Reading a minibinder interface with a DUF2262 protein

A glycine at the very end of the target chain marks this site, a stretch of strand flanked by loops and helices. The target is a DUF2262 domain-containing protein from Gammaproteobacteria. Every structure and binding outcome here comes from a model, not a measurement.

Target: MYADVLDRLTQCVRRDGKPDGGLEGKFDFQGEEVSVAVDPDDEEWDVILWRAKEVLSKLELYERKAKEKILQDCFSSYNDDWRQQDEPVLTEDQFLQRIKLVHIWFLGVDGVDFMYSDGGMFGGHSLISQSFDGENFTYVQMYG

Starting binder: MRYALVQEVEGGSGNPEFLYVLVDKEEYEELKKLVNEDLEEALKFIPPEMVKRMKKRPFRLYAEEI

Predicted complex (target, then binder):
Amino acid sequence: MYADVLDRLTQCVRRDGKPDGGLEGKFDFQGEEVSVAVDPDDEEWDVILWRAKEVLSKLELYERKAKEKILQDCFSSYNDDWRQQDEPVLTEDQFLQRIKLVHIWFLGVDGVDFMYSDGGMFGGHSLISQSFDGENFTYVQMYG
Amino acid sequence: MRYALVQEVEGGSGNPEFLYVLVDKEEYEELKKLVNEDLEEALKFIPPEMVKRMKKRPFRLYAEEI
């Protein structure tokens, strides 16, 4: 299952070769390679890895929750503001099918960030759906 | 019209990273004033957990049309 990546994590290293304190790995999700990183943020490792295992064991559920927040916050903006006049208006399903999960960040005991490629919809800005309680995704930002 | 509150944060390489929260026109007009006049009030537009992350490194906060 996807949580098996947690048995294969390696230390994150900086450009100078020194450890940065976090762990990282990669796995396949829906035909795409997804990177995962775990940053303890001064918490105990067994607590942090327990959160990561919970989320990854139910990844389709959490990914659906993360995408729903992106839909709530970004769908109308795409169709009304970012779409070029020669591009078709998207349905919700078409919008969701264009974004692809590319990174997951576990940040301390409660921080979970899901980052999506934008599918060409937002000028190449990635979309980050964020949870601050480890369960509900309540905030979306664009990155780039 | 596309408006955003922009969080410009120093990245690990020293190059800036840009995070954008989409806002409506009313929010944009308010934020243009607040970021210069009362930064702490502008920061209330951002979840407290994100404010904590931002303050770990030098940052700028401003409103822009994107």

Each candidate is compared with the template, the best design so far. Changed residues belong to the binder, and their contact partners to the target.

Problem. Helical Glu49 rests against Phe132. Claim: Glu49Lys improves predicted binding. Agree or disagree?

Solution. Disagree; it is about equal, so the template stands. Lysine keeps the contact and hydrogen-bonds to Phe132's backbone. Either charge seems acceptable here.

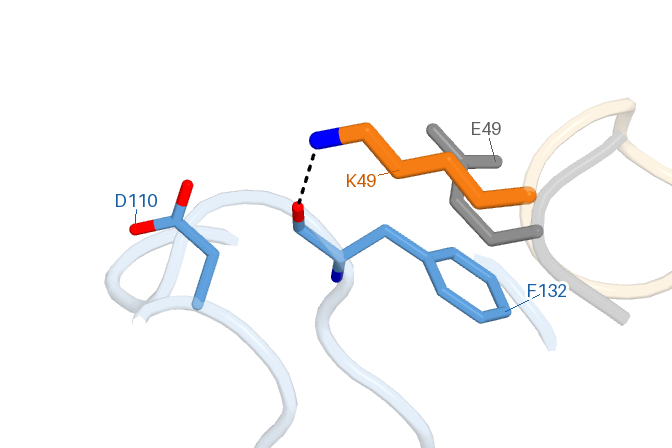
Glu49Lys near Asp110 and Phe132, with the old side chain gray, the new orange and target residues blue. In every panel, a dashed line is a polar contact in that particular model; the description keeps to bonds found in a majority of the models.

Problem. Asn36 has no lasting target contact, while helical Met50 touches Phe132 and Tyr139. Would Asn36Asp with Met50Glu make predicted binding worse or better?

Solution. Better, and this becomes the template. Asp36 stays out of contact, while Glu50 hydrogen-bonds to Gln130 and Gln141. Pairing with these amides is the likely benefit, though neither change is tested alone.

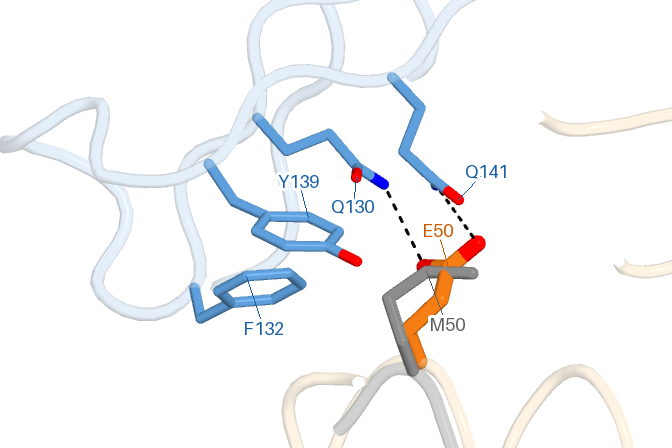
Met50Glu with Gln130, Phe132, Tyr139 and Gln141.

Problem. Glu50 now bonds to both glutamines. Briefly: Glu50Gln and predicted binding?

Solution. Little effect, so glutamate stays. Gln50 bonds only to Gln130, while binder Phe45 gains a backbone hydrogen bond to Tyr139. The negative charge appears dispensable.

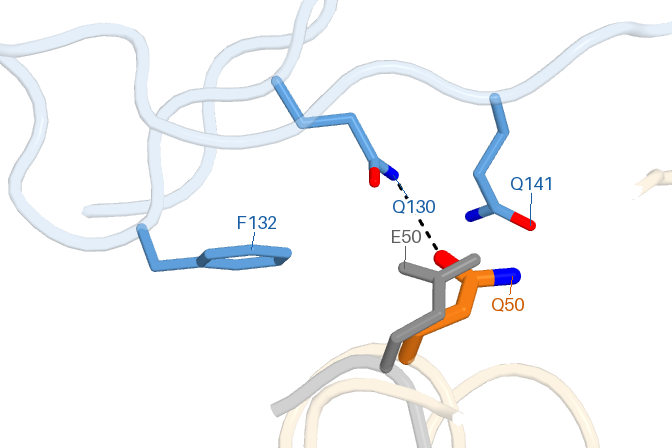
Glu50Gln with Gln130, Phe132 and Gln141.

Problem. Pro47, in a loop, lies against Phe132 and Tyr139. Claim: Pro47Lys is expected to bind better. Agree?

Solution. Disagree; it is predicted to bind worse. Lysine keeps both partners and adds a backbone hydrogen bond to Tyr139, but binder Met1, Leu19 and Val21 lose contacts. Proline's rigidity may hold the loop in a useful shape.

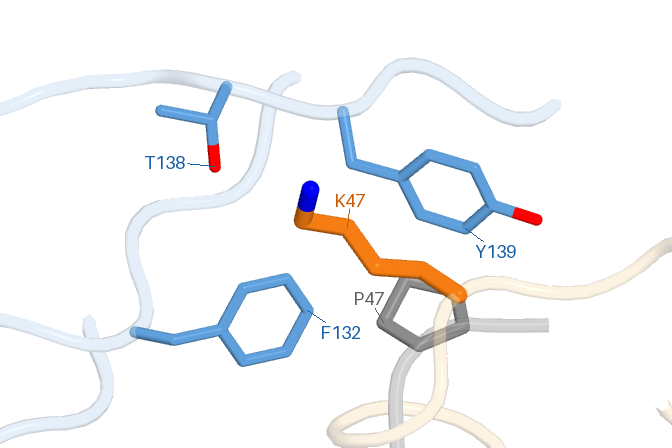
Pro47Lys with Phe132, Thr138 and Tyr139.

Problem. Gln7, on the first strand, hydrogen-bonds to Gln141, and Pro47 meets Phe132 and Tyr139. Would Gln7Leu with Pro47Ser help or harm modelled binding?

Solution. Harm it greatly, leaving no reliable placement of the binder. Leucine's side chain cannot hydrogen-bond and serine is more flexible than proline, so either change could be responsible.

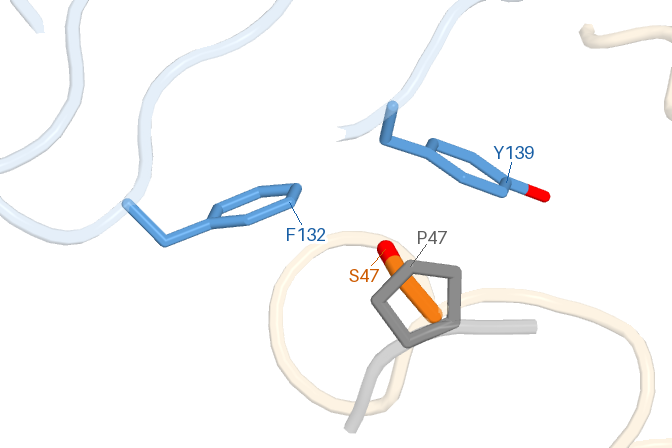
Pro47Ser near Phe132 and Tyr139, overlaid on the template's pose.

Problem. Val21, on the second strand, contacts Tyr139 and Gln141. Briefly: Val21Phe and computed binding?

Solution. No real effect, and valine stays. The ring reaches the same partners while neighboring contacts rearrange. Extra hydrophobic bulk apparently fits but earns nothing.

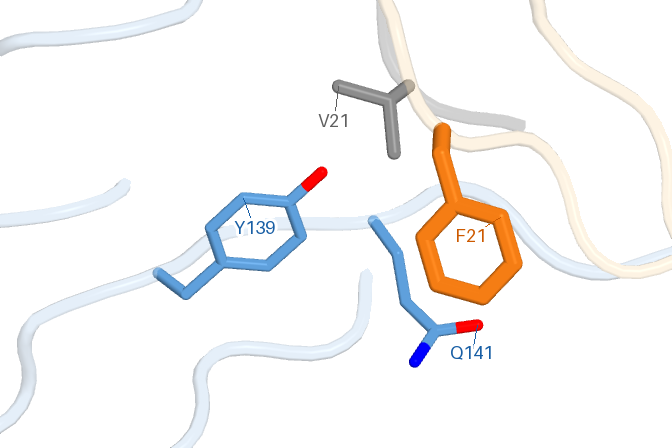
Val21Phe with Tyr139 and Gln141.

Problem. Tyr20 touches His125 and Met142, and pairs with Met142 backbone to backbone. Claim: Tyr20Trp strengthens predicted binding. Agree?

Solution. Disagree; the prediction is far worse. Tryptophan keeps those contacts and reaches Gly144, but binder Met1 loses its backbone bond to Asp81. The larger ring may shift the binder's seating.

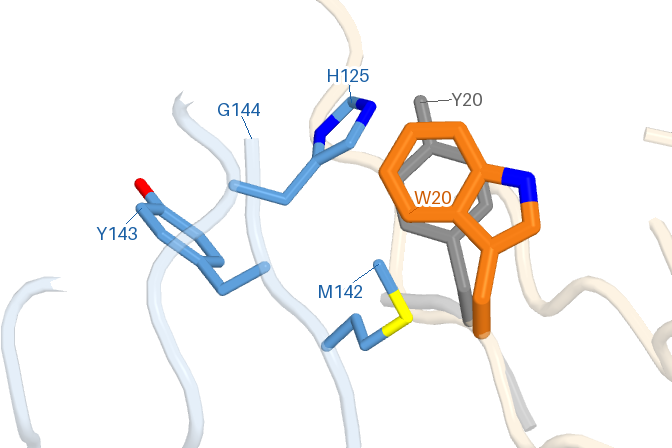
Tyr20Trp with His125, Met142, Tyr143 and Gly144.

Problem. Strand residue Glu17 leans on Tyr143, and helical Lys56 forms a salt bridge with Asp41. Would Glu17Gln with Lys56Arg leave predicted binding worse or better?

Solution. Worse. Gln17 adds a hydrogen bond to Tyr143 and Arg56 keeps the bridge, while binder Met1 loses its bond to Asp81. The local contacts do not explain the decline, and neither change can be singled out.

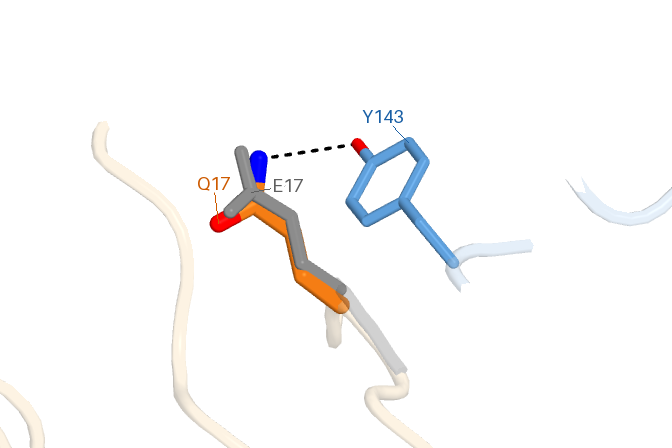
Glu17Gln beside Tyr143.

Problem. Phe18 covers the terminal Gly144, and their backbones hydrogen-bond. Briefly: Phe18Tyr and modelled binding?

Solution. Essentially no effect, so phenylalanine stays. Tyrosine preserves both interactions, and its hydroxyl seems to add nothing.

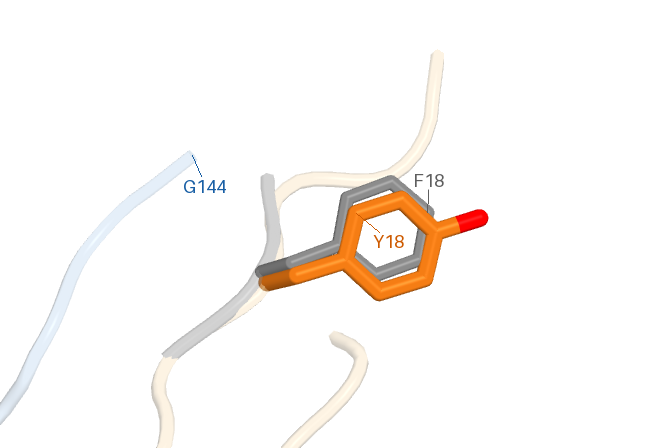
Phe18Tyr beside Gly144.

Problem. Along the same strand, Leu19 contacts Gln141 and Tyr143, and Leu22 contacts Met142. Claim: Leu19Met with Leu22Phe is a better binder in the model. Agree?

Solution. Disagree; it is predicted to be much worse. Both keep their partners, though binder Glu50 no longer nestles against Gln141. Side-chain shape may matter here, but the responsible change is unknown.

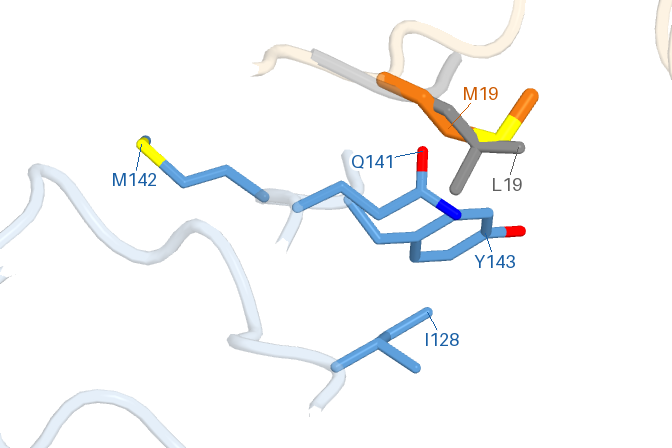
Leu19Met with Ile128, Gln141, Met142 and Tyr143.

Problem. Asn15, also on that strand, has no persistent target contact. Would Asn15Asp make expected binding worse or better?

Solution. Neither, and asparagine stays. Aspartate could attract nearby target Arg15, but no stable contact forms.

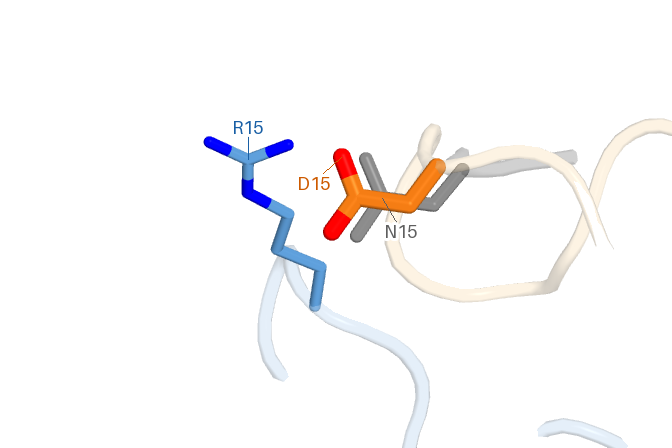
Asn15Asp near target Arg15.

Problem. Glu50 hydrogen-bonds to Gln130 and Gln141. Briefly: Glu50Tyr and predicted binding?

Solution. It impairs it severely. The ring touches Phe132 and Gln141 but makes neither hydrogen bond. Since glutamine is tolerated, lost bonding or excess bulk is a likelier cause than lost charge.

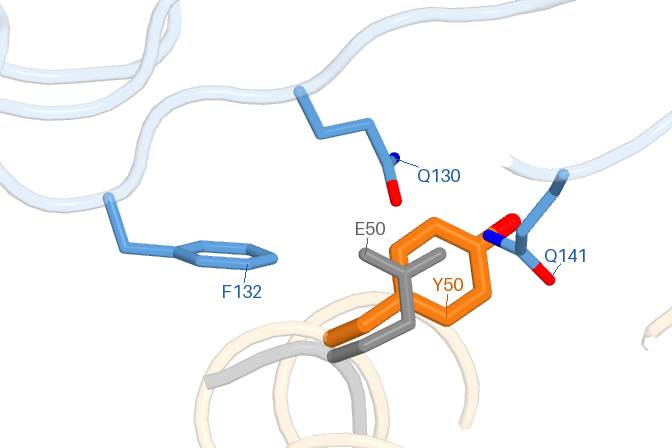
Glu50Tyr with Gln130, Phe132 and Gln141.

Problem. Phe18 meets Gly144 through both ring and backbone. Claim: Phe18Val improves computed binding. Agree?

Solution. Disagree; it is predicted to bind worse. The backbone bond survives, but the packing disappears. Glycine has no side chain, and covering it probably takes a broad ring, as phenylalanine and tyrosine provide.

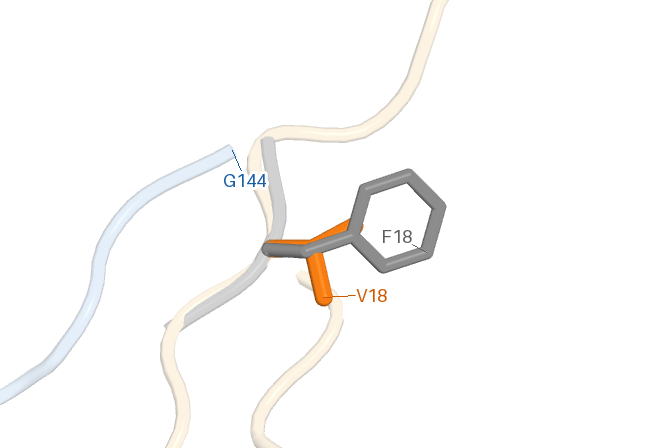
Phe18Val beside Gly144.

Problem. Val21 sits against Tyr139 and Gln141. Would Val21Lys make predicted binding worse or better?

Solution. Better, giving a new template. Lysine retains Tyr139 and forms a salt bridge with Asp73, while binder Glu50 shifts its packing from Gln141 to Phe132. A long, positive side chain plausibly suits an aromatic surface with an acid beyond it.

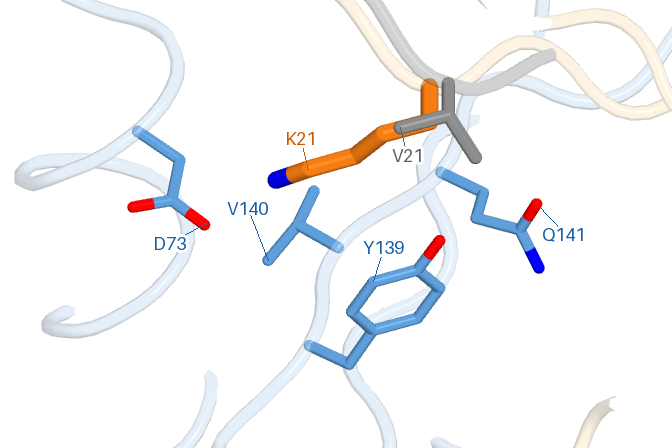
Val21Lys with Asp73, Tyr139, Val140 and Gln141.

Problem. Helical Phe45 only grazes Tyr139. Briefly: Phe45Arg and modelled binding?

Solution. No appreciable effect, so phenylalanine stays. Arginine's contact is just as faint, suggesting a peripheral position.

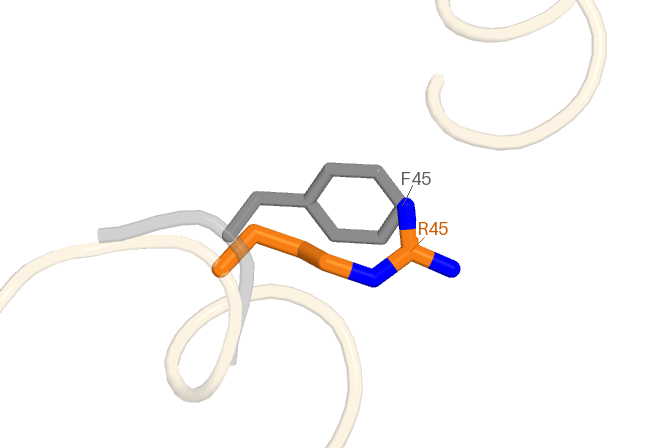
Phe45Arg, with no target residue close enough to draw.

Problem. Lys21 touches Tyr139 and bridges to Asp73. Claim: Lys21Arg is expected to bind better. Agree?

Solution. Disagree; the prediction is about equal, and lysine stays. Arginine keeps Tyr139 without forming the bridge. Positive charge near Asp73 may therefore matter more than a direct ion pair.

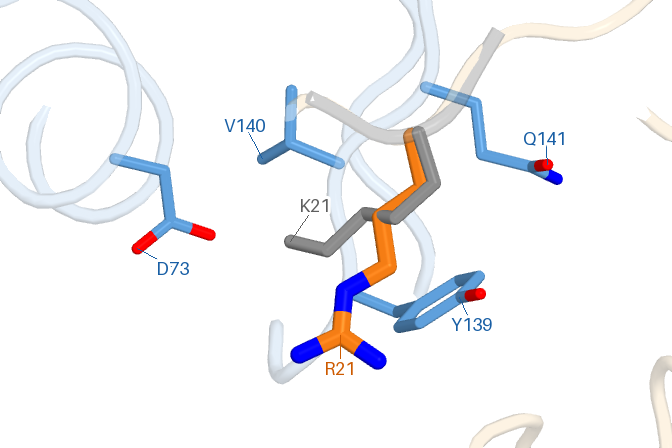
Lys21Arg with Asp73, Tyr139, Val140 and Gln141.

Problem. Arg2, in a loop, lies against Asp81 and Trp82 on a target helix. Would Arg2Phe weaken or strengthen predicted binding?

Solution. Weaken it sharply. Phenylalanine keeps only Trp82, while binder Met1 loses Asp81 and binder Ile66 loses Trp82. Arginine probably suits both acid and ring, helping to seat the binder's two ends.

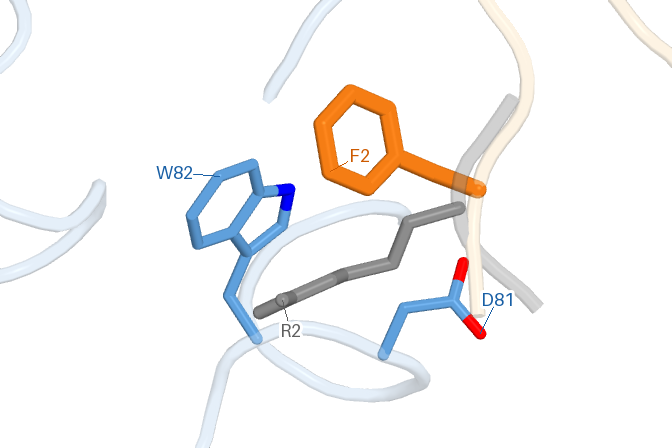
Arg2Phe with Asp81 and Trp82.

Problem. Loop residue Ile46 just brushes Tyr139. Briefly: Ile46Thr and computed binding?

Solution. It impairs it greatly, and the model cannot place the binder with confidence. So faint a contact cannot explain this; isoleucine may instead support the binder's own fold.

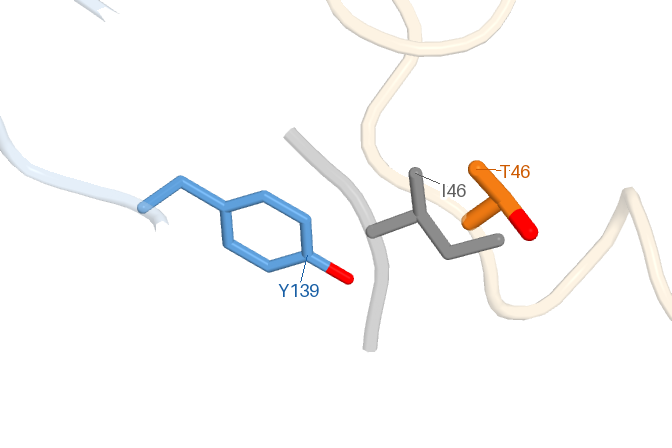
Ile46Thr near Tyr139.

The best design carries Val21Lys, Asn36Asp and Met50Glu. It is predicted to bind far better than the start, with a confidently modelled interface.

Final binder: MRYALVQEVEGGSGNPEFLYKLVDKEEYEELKKLVDEDLEEALKFIPPEEVKRMKKRPFRLYAEEI

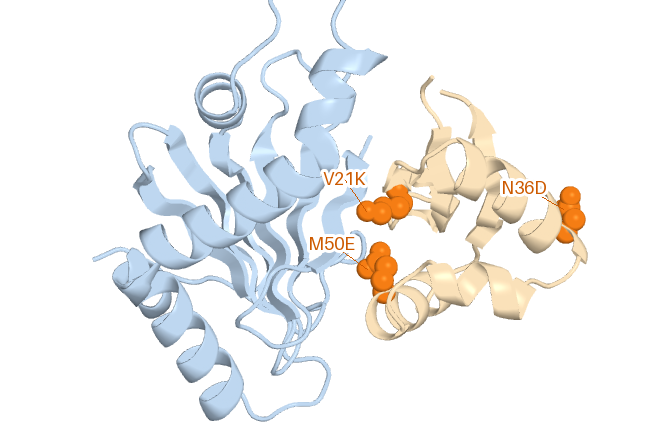
The final complex, with the target pale blue, the binder pale orange and changed side chains as orange spheres.

For this target, the predictions favor a binder strand that pairs with the backbone of Met142 and Gly144. It does best with an aromatic ring at 18, tyrosine at 20 and lysine or arginine at 21, near Asp73, with the leucines at 19 and 22 retained. Beside it, the models prefer glutamate or glutamine at 50 facing Gln130, Ile46 and Pro47 near Tyr139, and Arg2 against Asp81 and Trp82. Binder Arg53 and Lys56 supply salt bridges to Asp113 and Asp41, though neither is tested alone.

Binder positions 15, 45 and 49 tolerate the changes tried. The predictions argue against aromatic rings at 2 or 50, tryptophan at 20, valine at 18, threonine at 46 and replacing Pro47, even where the new residue gains a contact.